Q: What are the two sequences?

A: The target is an MbcA/ParS/Xre antitoxin family protein from Photobacterium leiognathi: MYMNIEYTQKNIRELGLDIFGDEVLFQKWLQTPIPALAGKTPNELCNTKDGRIQVWHVLSAIRYGDFS

The starting binder is a nanobody: QVQLQQSGGGLVQAGGSLRLSCAASGRTFYIVTVGWFRQAPGKEREFVGGILWASGGTTYADSVRGRFTISRDDAKATVYLQMNSLKPEDTAVYYCATLSFDLRSPSSLLRVIWGQGTQVTVSS

Predicted complex (target, then binder):
């Protein structure tokens, strides 16, 4: 069965904590301007579904070795 | 600053095994991930596999899944790439890289540091 991904703030948080392993590090990342997000912070993008999709893709890239 | 010291590599016959090491040293940074990459002559660098430092979760490229295994030794701050059932197409320069977070900086920059690379040659 293929799992459907819901791009919720909760699911982003769970992925981020799995990657960073630390709440403080994840919160710092959420506040960091990211070039792959056109210089916006993940926090400011997470208020909309489209923004959360972009944040999810950046986190997924980190997990799969695309360190941009 | 995190510095990476790679070791291992060399010439091995097809079907053989080799273990690469990537030792992290330096000042207090939090390593987020360590990735292994390879670049064959005339080809673009490609992802081989990676490990999330906190959870130990691993990810592998399809071309090496089931043959390569990534592990870590927390006490030595070292990541290993165990390469089994090697094929001539695995011949490449292998690089490790870290993605780490500098908690001392107010900007909290996420940094990528690359190892120098090591040659792996698999003869048929």
């Amino acid at each position: 069965m293929y799992m459907n991904i819901e791009y919720t703030q909760k699911n982003i948080r769970e992925l981020g904590l799995d990657i960073f392993g630390d709440e403080v590090l994840f919160q710092k990342w959420l506040q960091t301007p990211i070039p792959a997000l056109a210089g916006k912070t993940p926090n400011e993008l997470c208020n909309t579904k489209d923004g959360r999709i972009q944040v999810w893709h950046v986190l997924s890239a980190i997990r799969y070795g695309d360190f941009s | 600053q995190v510095q990476l010291q790679q070791s291992g590599g060399g010439l091995v016959q097809a079907g053989g095994s080799l273990r690469l090491s990537c030792a992290a040293s330096g000042r207090t940074f939090y390593i987020v991930t360590v990735g292994w990459f390879r670049q064959a002559p005339g080809k673009e660098r490609e992802f081989v596999g990676g490990i999330l430092w906190a959870s130990g979760g691993t990810t592998y490229a399809d071309s090496v899944r089931g043959r390569f295994t990534i592990s870590r030794d927390d006490a030595k701050a070292t990541v290993y790439l165990q390469m089994n059932s090697l094929k001539p197409e695995d011949t490449a320069v292998y690089y490790c890289a870290t993605l780490s977070f500098d908690l001392r900086s107010p900007s909290s920059l996420l940094r990528v540091i690359w190892g120098q690379g090591t040659q792996v040659t698999v003869s048929s």

Residues are numbered sequentially along each chain, without an antibody numbering scheme. All structures and binding effects here are computed, and none is an experimental measurement.

Q: Where does the nanobody sit?

A: It covers target helix residues including I19, F20, L25, K28, W29 and I62 to Y64, along with loop residues such as G21, G65 and F67. Its three binding loops, CDR1 to CDR3, are joined by framework residues F37 and F47.

Q: The first step is T59→Q, in CDR2. What happens?

A: Predicted affinity is essentially unchanged. Glutamine rests against target Y64 as threonine does, while binder F101 and S108 lose their contacts with target K28. The starting design remains the current lead.

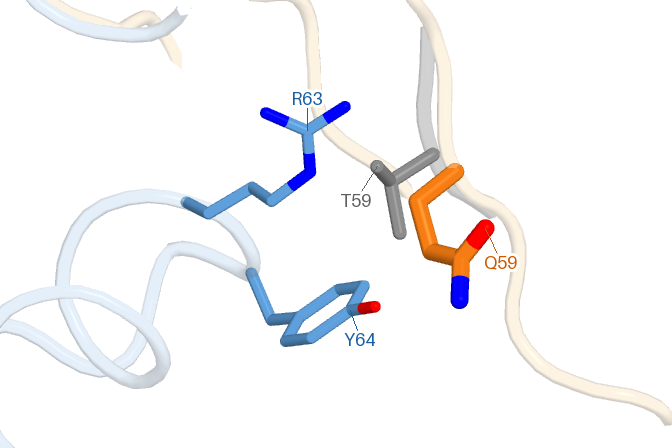
T59→Q beside target R63 and Y64, with the old side chain gray, the new one orange and target residues blue. The close-ups each come from a single predicted structure, whose polar contacts are dashed; some don't hold up in repeat predictions, and the text doesn't count them.

Q: What about Y30→G/T33→K, both in CDR1?

A: Predicted affinity rises sharply, and this becomes the current lead. Threonine 33 simply lies against target F67. Lysine keeps that contact and hydrogen-bonds to the backbone of target I62, R63 and G65, plausibly because carbonyls exposed at a helix end suit its positive charge.

Glycine gives up most of tyrosine's contact with target L25, but binder F29 now meets L25 and D22. Binder S55 gains a bond to target D18, while binder F47 and L99 lose contacts. This step alone cannot divide the credit between the mutations.

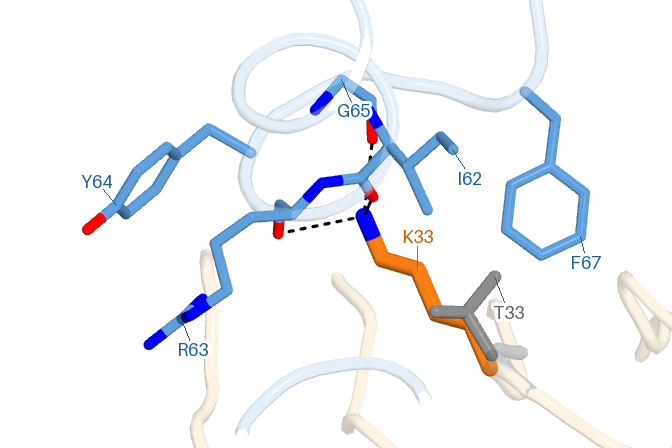
T33→K with target I62, R63, Y64, G65 and F67.

Q: And V32→A in CDR1 with S107→G in CDR3?

A: Predicted binding is much weaker, so neither is kept. Valine touches target I19 and F20, whereas the shorter alanine reaches only F20. Glycine loses serine's backbone hydrogen bond with target T32. Thinner hydrophobic contact, a looser loop or both could be responsible.

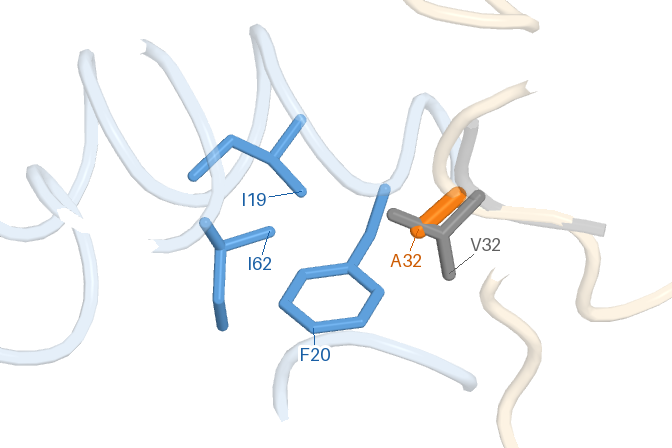
V32→A with target I19, F20 and I62.

Q: How does G30→F/T58→Y fare?

A: The pair is predicted to be severely damaging and is dropped. Phenylalanine gains contact with target F20 and L25, but binder F29 leaves D22 and L25, and binder K33 loses its bond to target R63. In CDR2, threonine 58 grazes R63, while tyrosine finds no lasting partner. The new ring at 30 may displace useful contacts, though either mutation could be at fault.

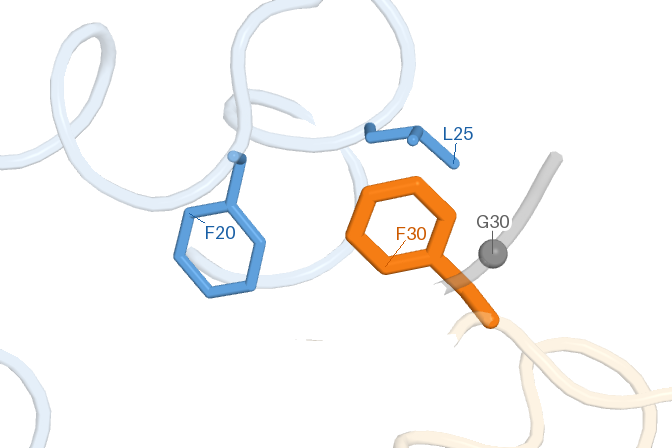
G30→F with target F20 and L25.

Q: What does F101→M do in CDR3?

A: Predicted affinity is higher, making this the current lead. Both side chains contact target F20, L25 and W29, and binder F37 gains a contact with target D66. With the partners at 101 unchanged, one inference is that flexible methionine fits this hydrophobic patch better than a rigid ring.

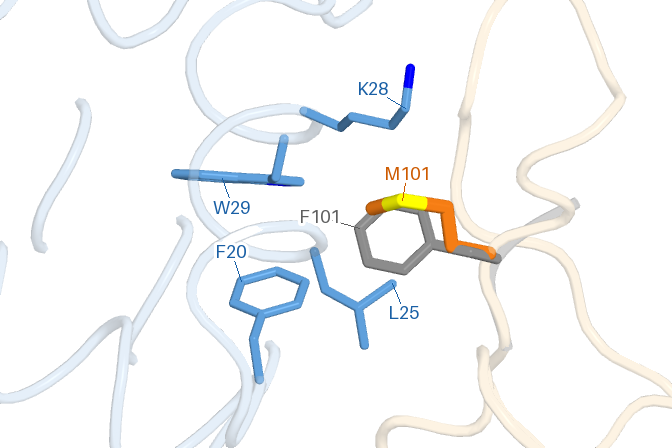
F101→M with target F20, L25, K28 and W29.

Q: What follows from L52→G/T58→D in CDR2?

A: Predicted affinity falls steeply, and the current lead stands. Leucine spans target D18, I19 and R63, and glycine holds none of them. Aspartate makes no stable contact either, despite the positive R63 nearby. Binder A54, S55 and F37 also lose their partners. Removing leucine probably loosens the loop's hold, but its effect is not isolated.

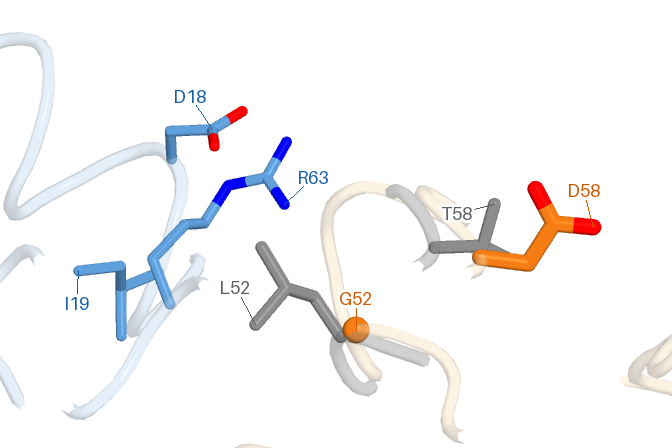
L52→G/T58→D with target D18, I19 and R63.

Q: And S107→T in CDR3?

A: It is predicted to be tolerated, with no gain to carry forward. The hydrogen bond to target T32 persists. It uses the binder's backbone, which may be why an extra methyl group matters little.

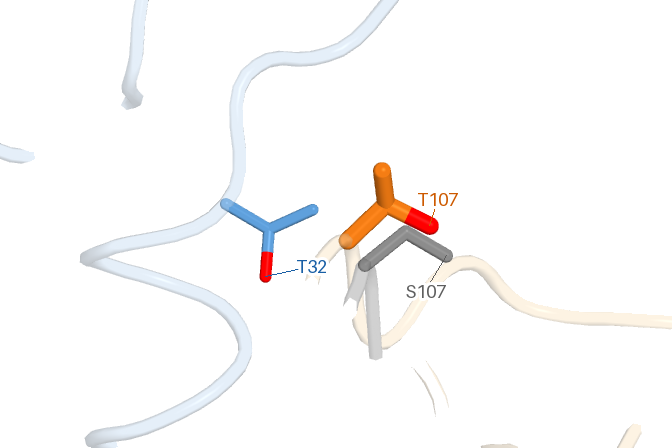
S107→T beside target T32.

Q: What if K33→T/M101→F restores those two starting residues?

A: Predicted binding is far weaker, so K33 and M101 stay. Threonine loses lysine's hydrogen bonds and only brushes target I62 and F67. Phenylalanine keeps methionine's partners and adds target K28. Framework contacts shift, and binder F29 leaves target D22 and L25 even with G30 present. The drop exceeds the earlier gain from methionine alone, suggesting that lysine contributes substantially.

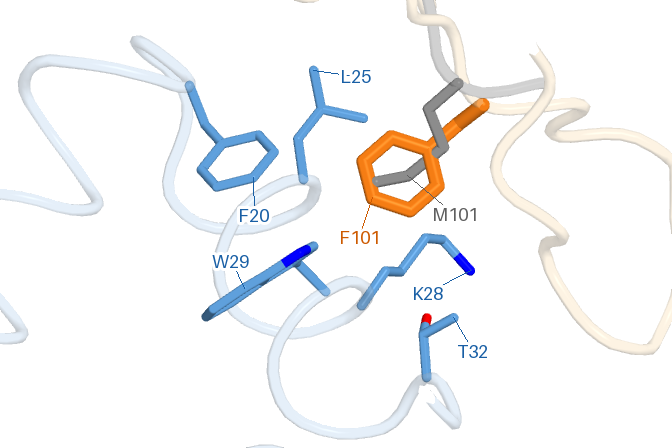
M101→F with target F20, L25, K28, W29 and T32.

Q: How about L99→I in CDR3?

A: Predicted affinity is lower, and leucine stays. Both residues touch target F67, so the contacts do not explain the loss. Isoleucine branches closer to the backbone, which may fit less comfortably here.

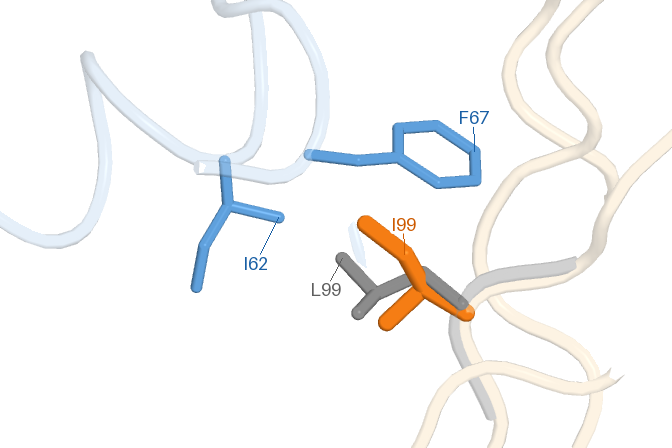
L99→I with target I62 and F67.

Q: What comes of L103→P/S108→G, also in CDR3?

A: The pair is predicted to be advantageous and joins the current lead. Leucine's contacts with target L25 and K28 give way to a hydrogen bond from proline's backbone to K28. Binder D102 and S105 gain backbone bonds to K28 too. Serine 108 only skims target K28 and T32, whereas glycine bonds to T32 through its backbone.

Proline restricts a loop and glycine permits unusual turns, so together they may present the backbone more favorably. Their separate effects are unknown.

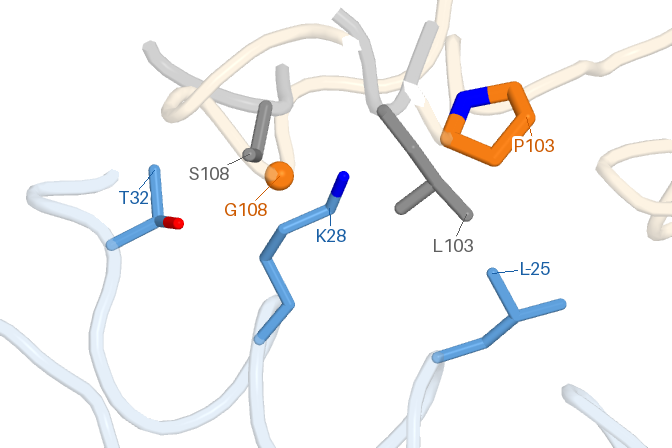
L103→P/S108→G with target L25, K28 and T32.

Q: Does V112→I in CDR3 change anything?

A: Predicted affinity holds about level, and valine is retained. Either residue lies against target F67, so the added carbon seems to fit without offering anything useful.

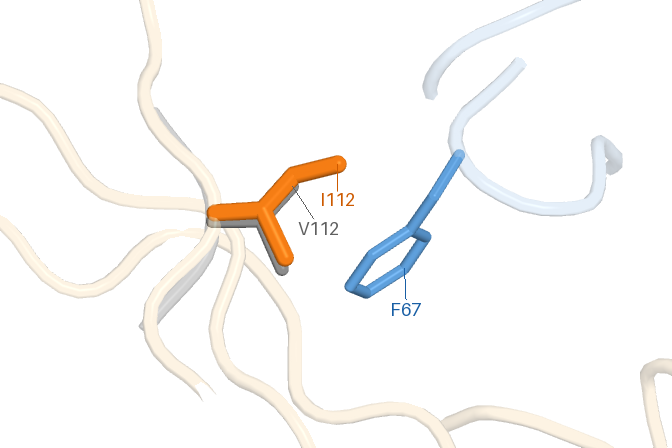
V112→I beside target F67.

Q: What about M101→L/L109→G in the same loop?

A: Predicted affinity falls a long way, and both are discarded. Leucine 101 keeps target L25, K28 and W29 but misses F20, which methionine reaches. Glycine 109 largely gives up leucine's contact with target T32 and I34. Binder D102 and P103 lose their bonds to K28, and binder T59 leaves target Y64. These hydrophobic side chains may help seat the loop, though their shares cannot be separated.

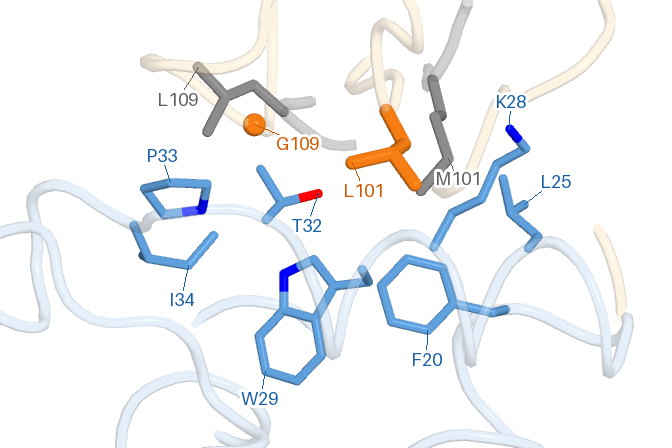
M101→L/L109→G with target F20, L25, K28, W29, T32, P33 and I34.

Q: And G30→K in CDR1 with L110→I in CDR3?

A: Predicted binding is much weaker, leaving the current lead in place. Lysine touches target L25, while binder F29 again loses D22 and L25. Isoleucine 110 keeps target F20 but trades I62 for W29. Either a charge beside hydrophobic L25 or the altered fit at 110 could account for the fall.

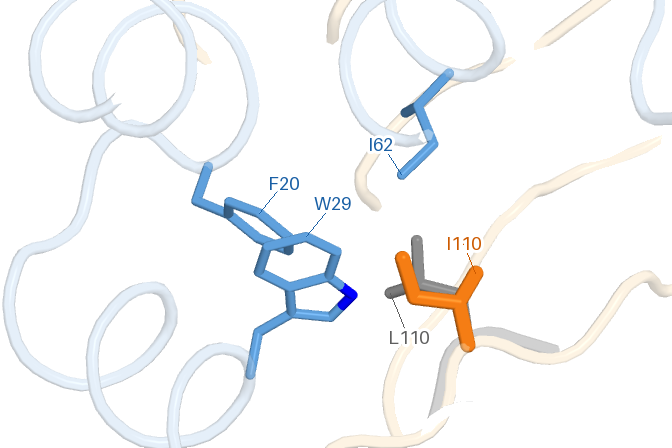
L110→I with target F20, W29 and I62.

Q: What does P106→Q do in CDR3?

A: There is no appreciable change in predicted affinity, and proline stays. Both residues make only glancing contact with target K28 and T32, so this side chain probably contributes little.

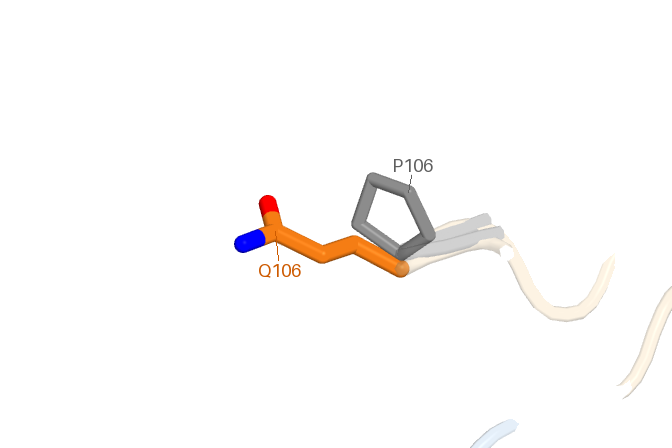
P106→Q, with no target residue close enough to be drawn.

Q: How does G30→W/L52→M turn out?

A: The combination is predicted to be tolerated but is not adopted. Tryptophan meets target L25, and binder F29 keeps its contacts. Methionine preserves leucine's contacts with target I19 and R63 but loses D18. Binder S55 and T59 lose hydrogen bonds, and F37 leaves target D66. Gains and losses may cancel, but bulk at 30 is evidently not always costly.

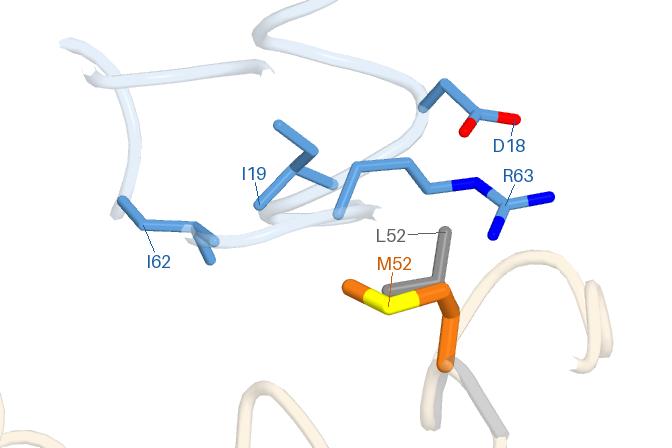
L52→M with target D18, I19, I62 and R63.

Q: What about G35→P in CDR1 with S105→T in CDR3?

A: Predicted affinity is lower, so neither is kept. Threonine preserves serine's backbone bond to target K28. Proline loses glycine's faint contact with target F67, and binder K33 and A97 also part from that ring. Proline may distort the strand supporting this patch, although it is not tested alone.

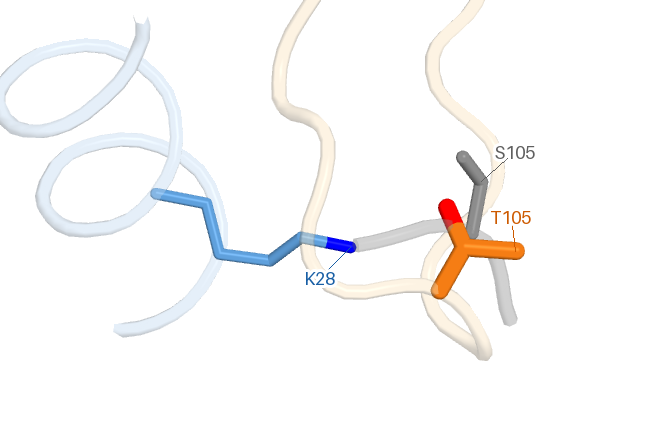
S105→T beside target K28.

Q: And A97→F, at the base of CDR3?

A: Predicted binding is weaker, and alanine stays. Both residues contact target F67, and binder T59 gains a bond to the backbone of target R63. The contacts do not explain the decline, though a large ring may crowd the space around F67.

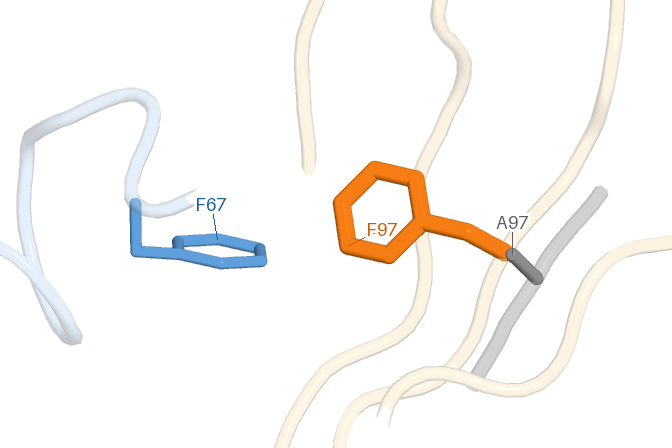
A97→F beside target F67.

Q: Which design is best overall?

A: It carries Y30→G/T33→K/F101→M/L103→P/S108→G. Its predicted affinity is far higher than the starting design's, and its interface is modelled with confidence.

Its sequence is: QVQLQQSGGGLVQAGGSLRLSCAASGRTFGIVKVGWFRQAPGKEREFVGGILWASGGTTYADSVRGRFTISRDDAKATVYLQMNSLKPEDTAVYYCATLSMDPRSPSGLLRVIWGQGTQVTVSS

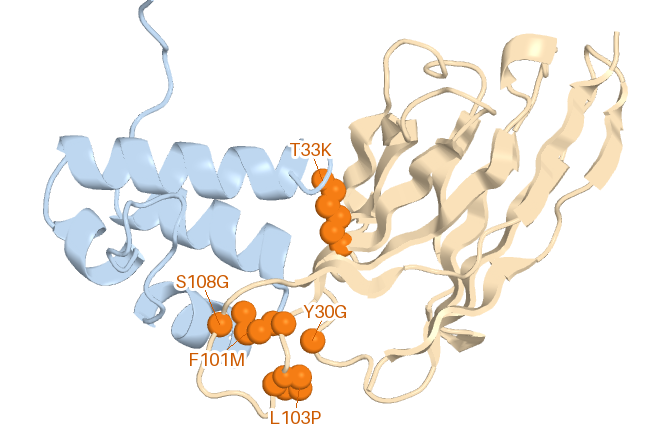
The final complex, with the target pale blue, the binder pale orange and the side chains that differ from the start as orange spheres.

Q: What does this target want from a binder?

A: The predictions favor lysine at binder position 33, bonding to the backbone of target I62, R63 and G65, and methionine at 101, against target F20, L25 and W29. They also favor P103 and G108 together, in a CDR3 whose backbone bonds to target K28 and T32.

Hydrophobic side chains appear to carry much of the rest. Binder V32 and L52 cover target I19, binder L109 meets target I34, and binder L110 meets target F20 and I62. Around target F67, alanine is preferred to phenylalanine at binder 97 and leucine to isoleucine at 99, while 112 takes valine or isoleucine. Binder positions 59, 106 and 107 accept the substitutions tried.

The predictions argue against shrinking binder 32, 52 or 109, placing proline at 35, or making changes that pull binder F29 off target D22 and L25, although all these warnings come from paired mutations.